# Fitting a nanobody to a mycobacterial oxidoreductase

A tyrosine on a loop is the landmark of this site on a deazaflavin-dependent oxidoreductase (nitroreductase family) from an unclassified Mycobacterium. Nearby lie strands and a helical patch bearing tryptophan and leucine. All structures and outcomes here are computed predictions, not measurements.

Target: MAGSKYWYTALLRHTGRRSGKSYATPLMAMRVRDGFLIALPYGTNVDWLRNVQVAGRASLQLRGQTYEVADPVIVDPATALPQLSATMRNAIRWLGVKNYLKLRRASTAITSAPGFPFDSA

Starting nanobody: EVQLVESGGGLVQTGGSLRLSCTASGSLSSLNVMGWYRQVPGTQYELVAGIKSSGSIYYEDSVKGRFTISRDNAKNTLYLQMNSLKPEDTGMYYCAGVDKETNSFSWGQGTQVTVSS

Backbone model:
Amino acid sequence: MAGSKYWYTALLRHTGRRSGKSYATPLMAMRVRDGFLIALPYGTNVDWLRNVQVAGRASLQLRGQTYEVADPVIVDPATALPQLSATMRNAIRWLGVKNYLKLRRASTAITSAPGFPFDSA
Amino acid sequence: EVQLVESGGGLVQTGGSLRLSCTASGSLSSLNVMGWYRQVPGTQYELVAGIKSSGSIYYEDSVKGRFTISRDNAKNTLYLQMNSLKPEDTGMYYCAGVDKETNSFSWGQGTQVTVSS
Repeated sequence: MAGSKYWYTALLRHTGRRSGKSYATPLMAMRVRDGFLIALPYGTNVDWLRNVQVAGRASLQLRGQTYEVADPVIVDPATALPQLSATMRNAIRWLGVKNYLKLRRASTAITSAPGFPFDSA
Repeated sequence: EVQLVESGGGLVQTGGSLRLSCTASGSLSSLNVMGWYRQVPGTQYELVAGIKSSGSIYYEDSVKGRFTISRDNAKNTLYLQMNSLKPEDTGMYYCAGVDKETNSFSWGQGTQVTVSS
């Protein structure tokens, strides 16, 4: 079964590989069967991504739910597109993005405070 | 960091029109890929329309021919002209973009569009 046709605002919490401090990076996530895809339209040379790759895990907060995610892998369109719904594929083909971060869901979602920012009023 | 502020929402009758604006506190050039999202039930989001700095445009099928996205870099403003509005178009509309340096997402607080029958 293909993934969701909806976009999810998400807050990716990760630990600085040098500082040890917690950081939060706002991202737009695509939900797929076994985890999440995050488009990387400006490539893979960014600090939050390196932090996640070094740790091998992170926390992804969507819509008042928090997911432990693991096994970060950079994938290409040939791997990413089949996991997406037809609607999402149209948008992604338009974007022309060559790199995606795949994060696998490592645990059942844990209900948390209202989600990142579109849930707040 | 670029801050985005949406405006132009309101109450309109079926068949009416609205023009949404999204003004950036900094240069829009830092946000190459921008779009308008609308919240659907269950706090999920549809990408309604997208625009690249190159001028390439995307529309979701349900709004093609009715909505027009445009970008005025001199005014640091993104627009969504919404014509022939339907009750199904009711929702909170958000302007958003992807930061060139971080691949992170920037978005505003939204503007409400309500279409009465």

Numbering is sequential along each chain, with no antibody scheme. Every mutation is in the binder, and the starting nanobody is the initial running best.

## 1. N103Q

What N103Q produces in CDR3 is weaker predicted binding. Asn103 packs against the target's Leu40 and Tyr42 and hydrogen-bonds to the backbone of Tyr42 and Gly43. The longer glutamine keeps all this and also reaches Val46, so the contacts don't explain the decline.

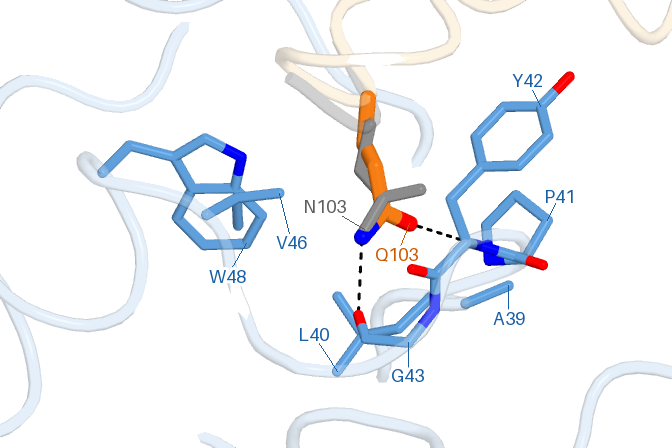
N103Q beside target residues Ala39 to Gly43, Val46 and Trp48, with the old side chain gray, the new orange and the target's residues blue. Only one of the repeated predictions is pictured each time, with dashes for its possible hydrogen bonds; the description keeps to bonds found in a majority of the models.

## 2. N32D

For the CDR1 variant N32D, computed affinity holds about steady. Asn32 bonds to the target's Tyr42 through its backbone, whereas Asp32 uses its side chain, still packing against the tyrosine. Elsewhere, framework contacts with the target's Tyr6, Trp7 and Tyr8 are lost, perhaps offsetting any benefit.

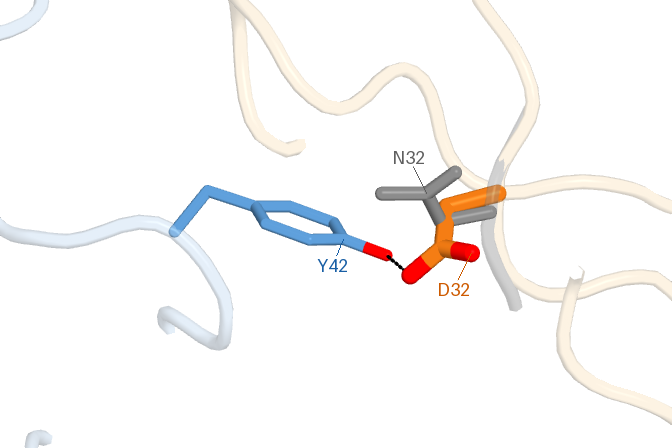
N32D beside the target's Tyr42.

## 3. F105V

Put simply, F105V in CDR3 is predicted to make this binder stick less tightly. Like phenylalanine, valine makes a backbone hydrogen bond with the target's Pro26 and touches Leu27 and Met28, but it probably covers this hydrophobic strand less fully. Some framework contacts with the target's Tyr6 and Trp7 also disappear.

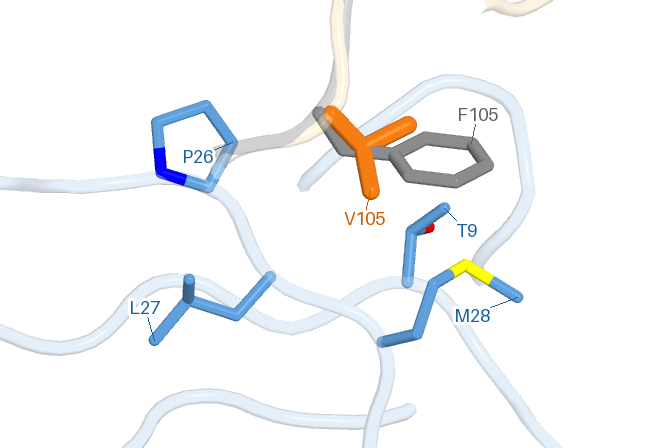
F105V with the target's Thr9, Pro26, Leu27 and Met28.

## 4. I51V and S104N

On the matter of I51V in CDR2 with S104N in CDR3, modelled binding suffers badly. Either residue at 51 only grazes the target's Trp94, while Asn104 presses on Thr25 and Pro26, which serine merely brushed. The framework gains contacts with the target's helical patch but loses some at Tyr6 and Trp7, and the binder's Asn32 loses its bond to Tyr42. The pose may have shifted, though this design cannot separate the mutations.

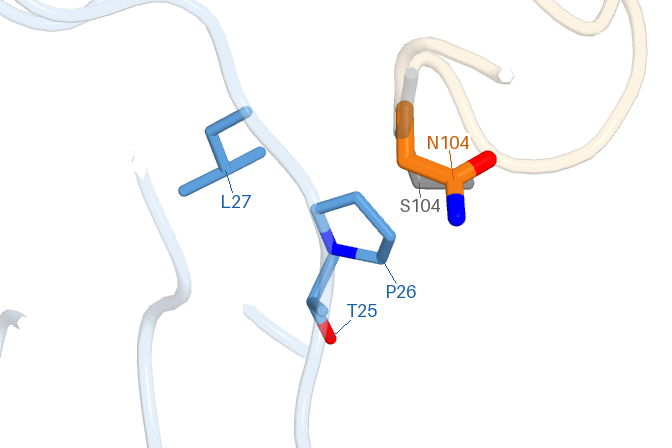
S104N with the target's Thr25, Pro26 and Leu27.

## 5. S56V

It seems from the prediction that the CDR2 variant S56V binds less strongly than the running best. Serine's hydroxyl hydrogen-bonds to the target's Trp94. Valine can bond only through its backbone, which is apparently a poorer substitute.

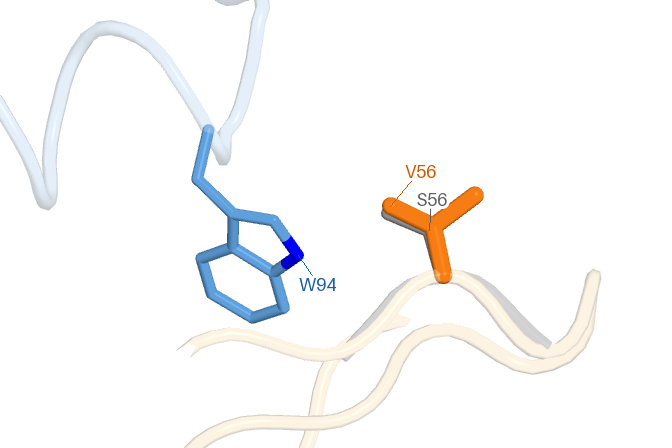
S56V beside the target's Trp94.

## 6. N103F

What N103F produces is far weaker predicted binding, and the model cannot place the binder reliably. Phenylalanine lacks the amide that bonds to the target's backbone at Tyr42 and Gly43, and its ring may be too bulky for this loop.

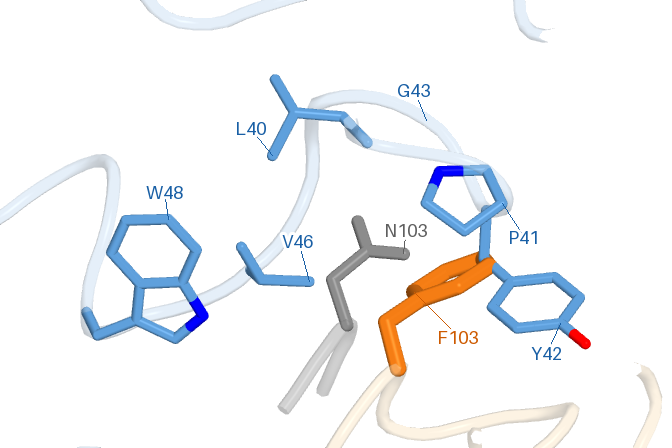
N103F laid onto the earlier design's pose, with the target's Leu40 to Gly43, Val46 and Trp48.

## 7. S104N

For S104N alone, computed affinity declines sharply. Serine only skims the target's Thr25 to Leu27, and with asparagine there is no dependable pose to inspect. This mutation could therefore account for the loss in design 4 without I51V.

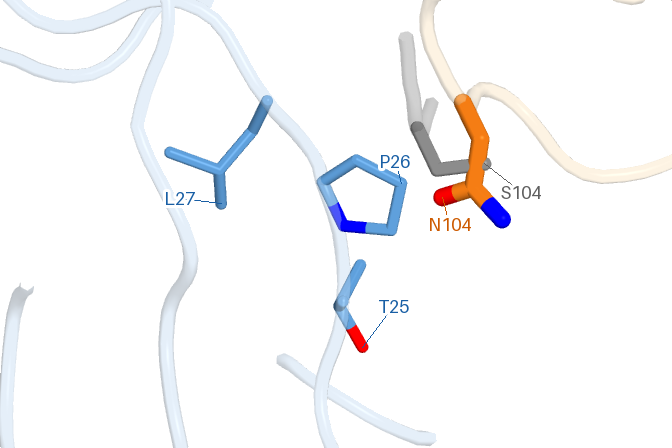
S104N with the target's Thr25, Pro26 and Leu27.

## 8. S104R and F105W

Put simply, S104R with F105W is predicted to make the binder stick more tightly. Arg104 rests against the target's Pro26, while Trp105 keeps the backbone bond to Pro26 and lays a broader ring over Leu27 and Met28. The binder's Asn32 loses its bond to Tyr42. Better coverage of the strand is a plausible explanation, but the credit belongs to the pair, and both are carried forward.

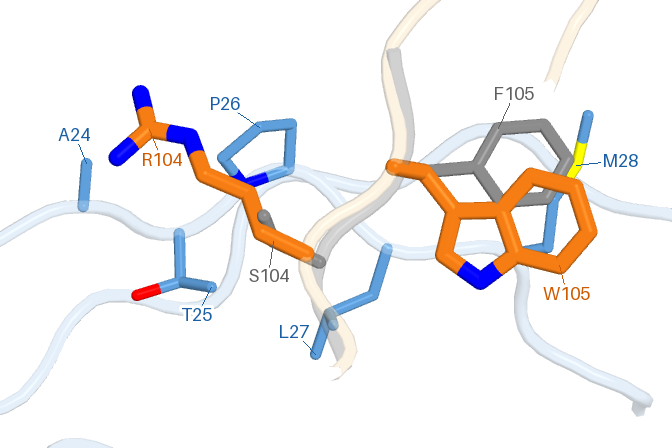
S104R and F105W along the target's Ala24 to Met28.

## 9. N32D

On the matter of N32D in this background, modelled binding improves. Asn32 now only packs against the target's Tyr42, so aspartate, a good acceptor, adds a hydrogen bond, whereas in design 2 it exchanged one. That may explain the difference. The binder's Val98 slips off Pro41, and Asp32 joins the running best.

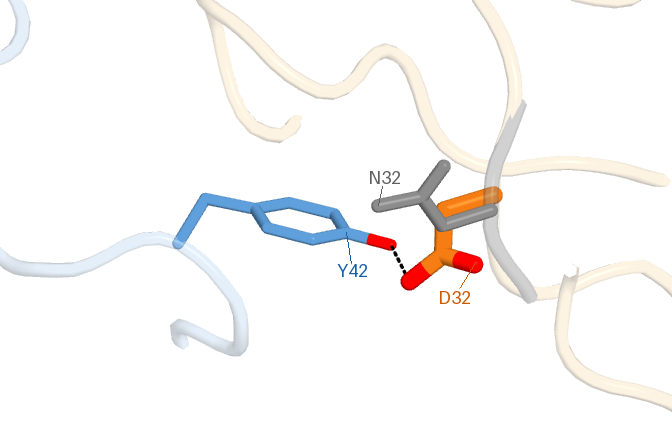
N32D beside the target's Tyr42.

## 10. V98L

It seems that the CDR3 variant V98L binds far less strongly than the running best in the model. Valine touches the target's Tyr42, and leucine reaches Pro41 too, but the backbone hydrogen bond that the binder's Val33 now makes to Tyr42 is lost. Leucine may crowd the tyrosine.

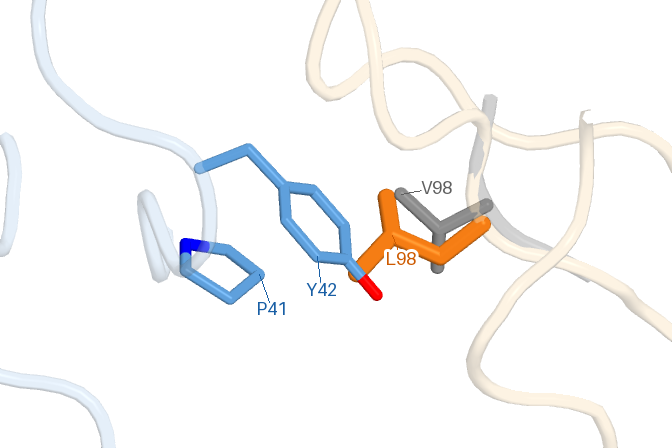
V98L with the target's Pro41 and Tyr42.

## 11. N103Q

What N103Q produces in this background is tighter predicted binding, and it is carried forward. As in design 1, glutamine keeps asparagine's contacts with the target loop and adds Val46. This time the binder's Arg104 also gains a hydrogen bond to the target's Ala24 backbone. The intervening mutations may let the longer amide sit better.

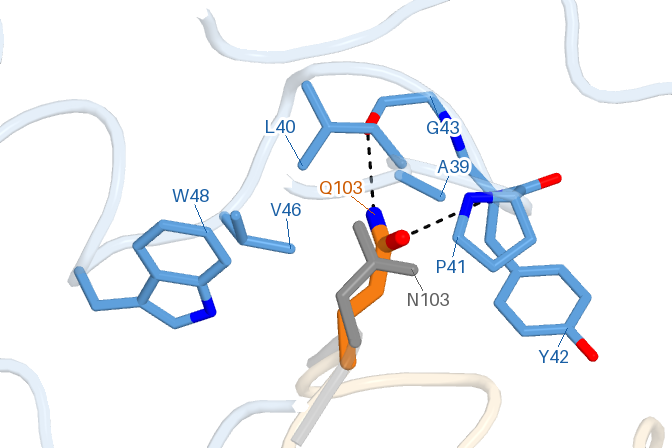
N103Q beside the target's Ala39 to Gly43, Val46 and Trp48.

## 12. V98Y and Q103M

For V98Y with Q103M, computed affinity declines steeply. Tyr98 touches the target's Tyr42, as valine did. Met103 keeps only Tyr42, giving up Leu40, Val46 and the bonds to the loop backbone, which its side chain cannot donate. The binder's Val33 also loses its bond to Tyr42. Either the missing amide or the added bulk could be responsible.

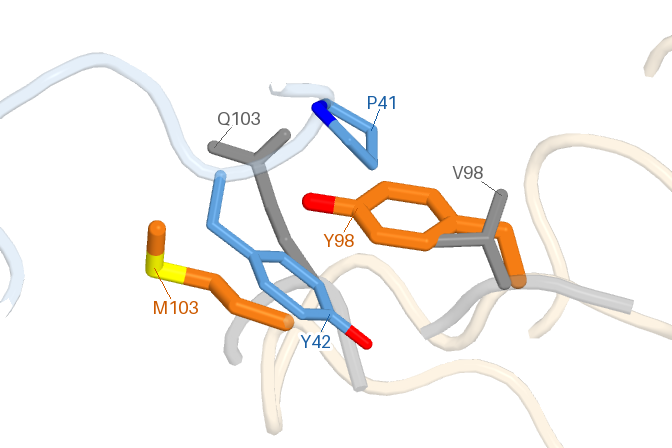
V98Y and Q103M with the target's Pro41 and Tyr42, the old binder laid onto the new pose.

## 13. R104K

Put simply, R104K is expected to leave the binder sticking much as before. Lysine still lies against the target's Thr25 but gives up Pro26 and the bond to Ala24, suggesting that these contacts are dispensable. A long, flexible, positively charged side chain may be enough. Arginine stays.

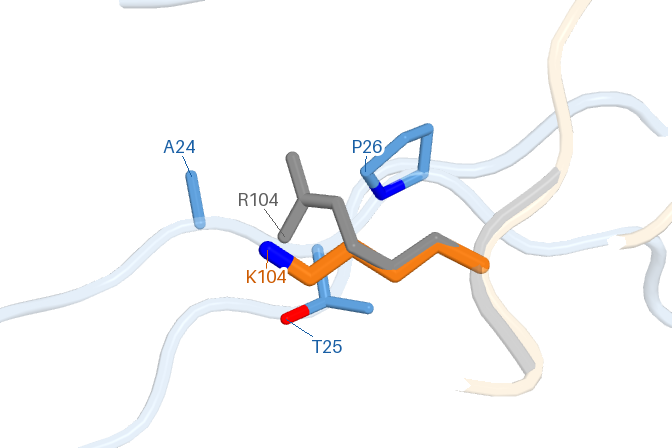
R104K with the target's Ala24, Thr25 and Pro26.

## 14. V98I

On the matter of V98I, predicted binding is essentially unaffected. Like leucine, isoleucine adds the target's Pro41 to the contact with Tyr42, but the binder's Val33 keeps its bond. Branching at the beta carbon, shared with valine, may suit this space. Valine stays.

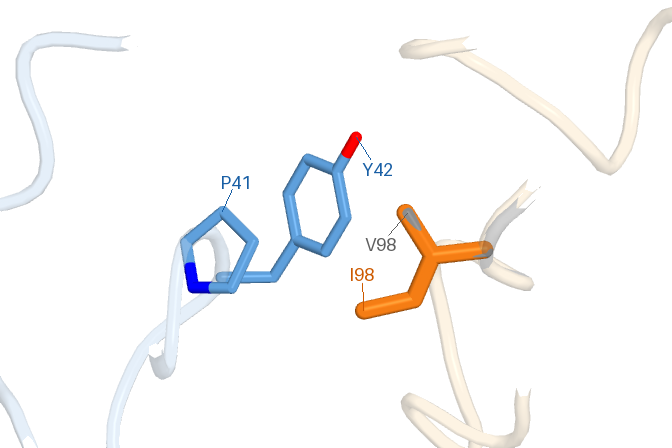
V98I with the target's Pro41 and Tyr42.

## 15. T102I and R104Y

It seems that T102I with R104Y, both in CDR3, gives far weaker modelled binding than the running best. Ile102 keeps threonine's backbone bond to the target's Trp48. Tyr104 retains Thr25 and Pro26 and reaches Trp48, but lacks arginine's charge and its bond to Ala24. Framework contacts with the target's Arg63 are also lost. Neither mutation can be singled out.

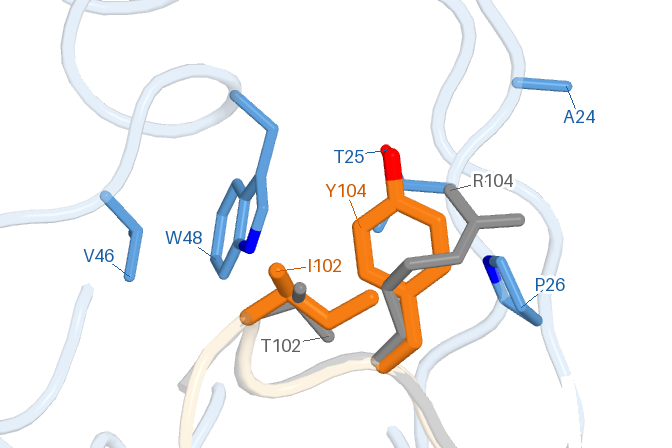
T102I and R104Y with the target's Ala24 to Pro26, Val46 and Trp48.

## 16. K52E

What K52E produces in CDR2 is far weaker predicted binding, with no trustworthy pose. Lys52 lies against the target's Trp94 and Leu95 and hydrogen-bonds to their backbone at the end of a helix. Exposed carbonyls there should welcome a positive donor and repel glutamate.

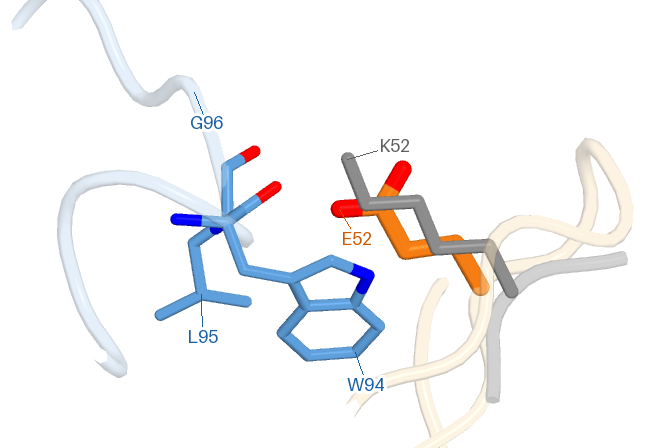
K52E laid onto the earlier design's pose, with the target's Trp94, Leu95 and Gly96.

## What this target wants

The best overall is design 11, carrying N32D, N103Q, S104R and F105W. It has a confidently modelled interface and is predicted to bind far better than the starting nanobody.

Final nanobody: EVQLVESGGGLVQTGGSLRLSCTASGSLSSLDVMGWYRQVPGTQYELVAGIKSSGSIYYEDSVKGRFTISRDNAKNTLYLQMNSLKPEDTGMYYCAGVDKETQRWSWGQGTQVTVSS

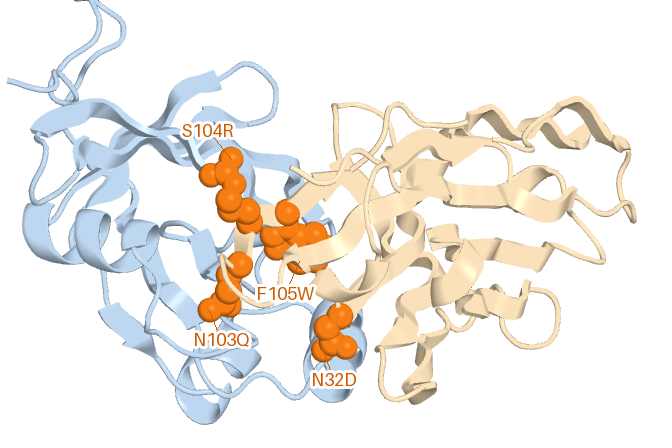
The final complex, target pale blue and binder pale orange, with side chains that differ from the start as orange spheres.

Around the target's Tyr42, the predictions favor an amide at binder position 103, valine or isoleucine at 98, and aspartate at 32. Aspartate at 32 and glutamine at 103 help only in the later backgrounds, so a mutation can be worth retesting once its neighbors change.

Along the target's Thr25 to Met28, they favor a large aromatic at 105 beside arginine or lysine at 104. At Trp94 and Leu95, they favor keeping Lys52 and the hydroxyl of Ser56. Binder framework residues 37 to 47 supply further contacts with the target's Tyr6 to Thr9 and Arg63, though none is tested by mutation.

The predictions argue against glutamate at 52, valine at 56 or 105, leucine at 98, phenylalanine at 103 and asparagine at 104, and against the pairs V98Y with Q103M and T102I with R104Y.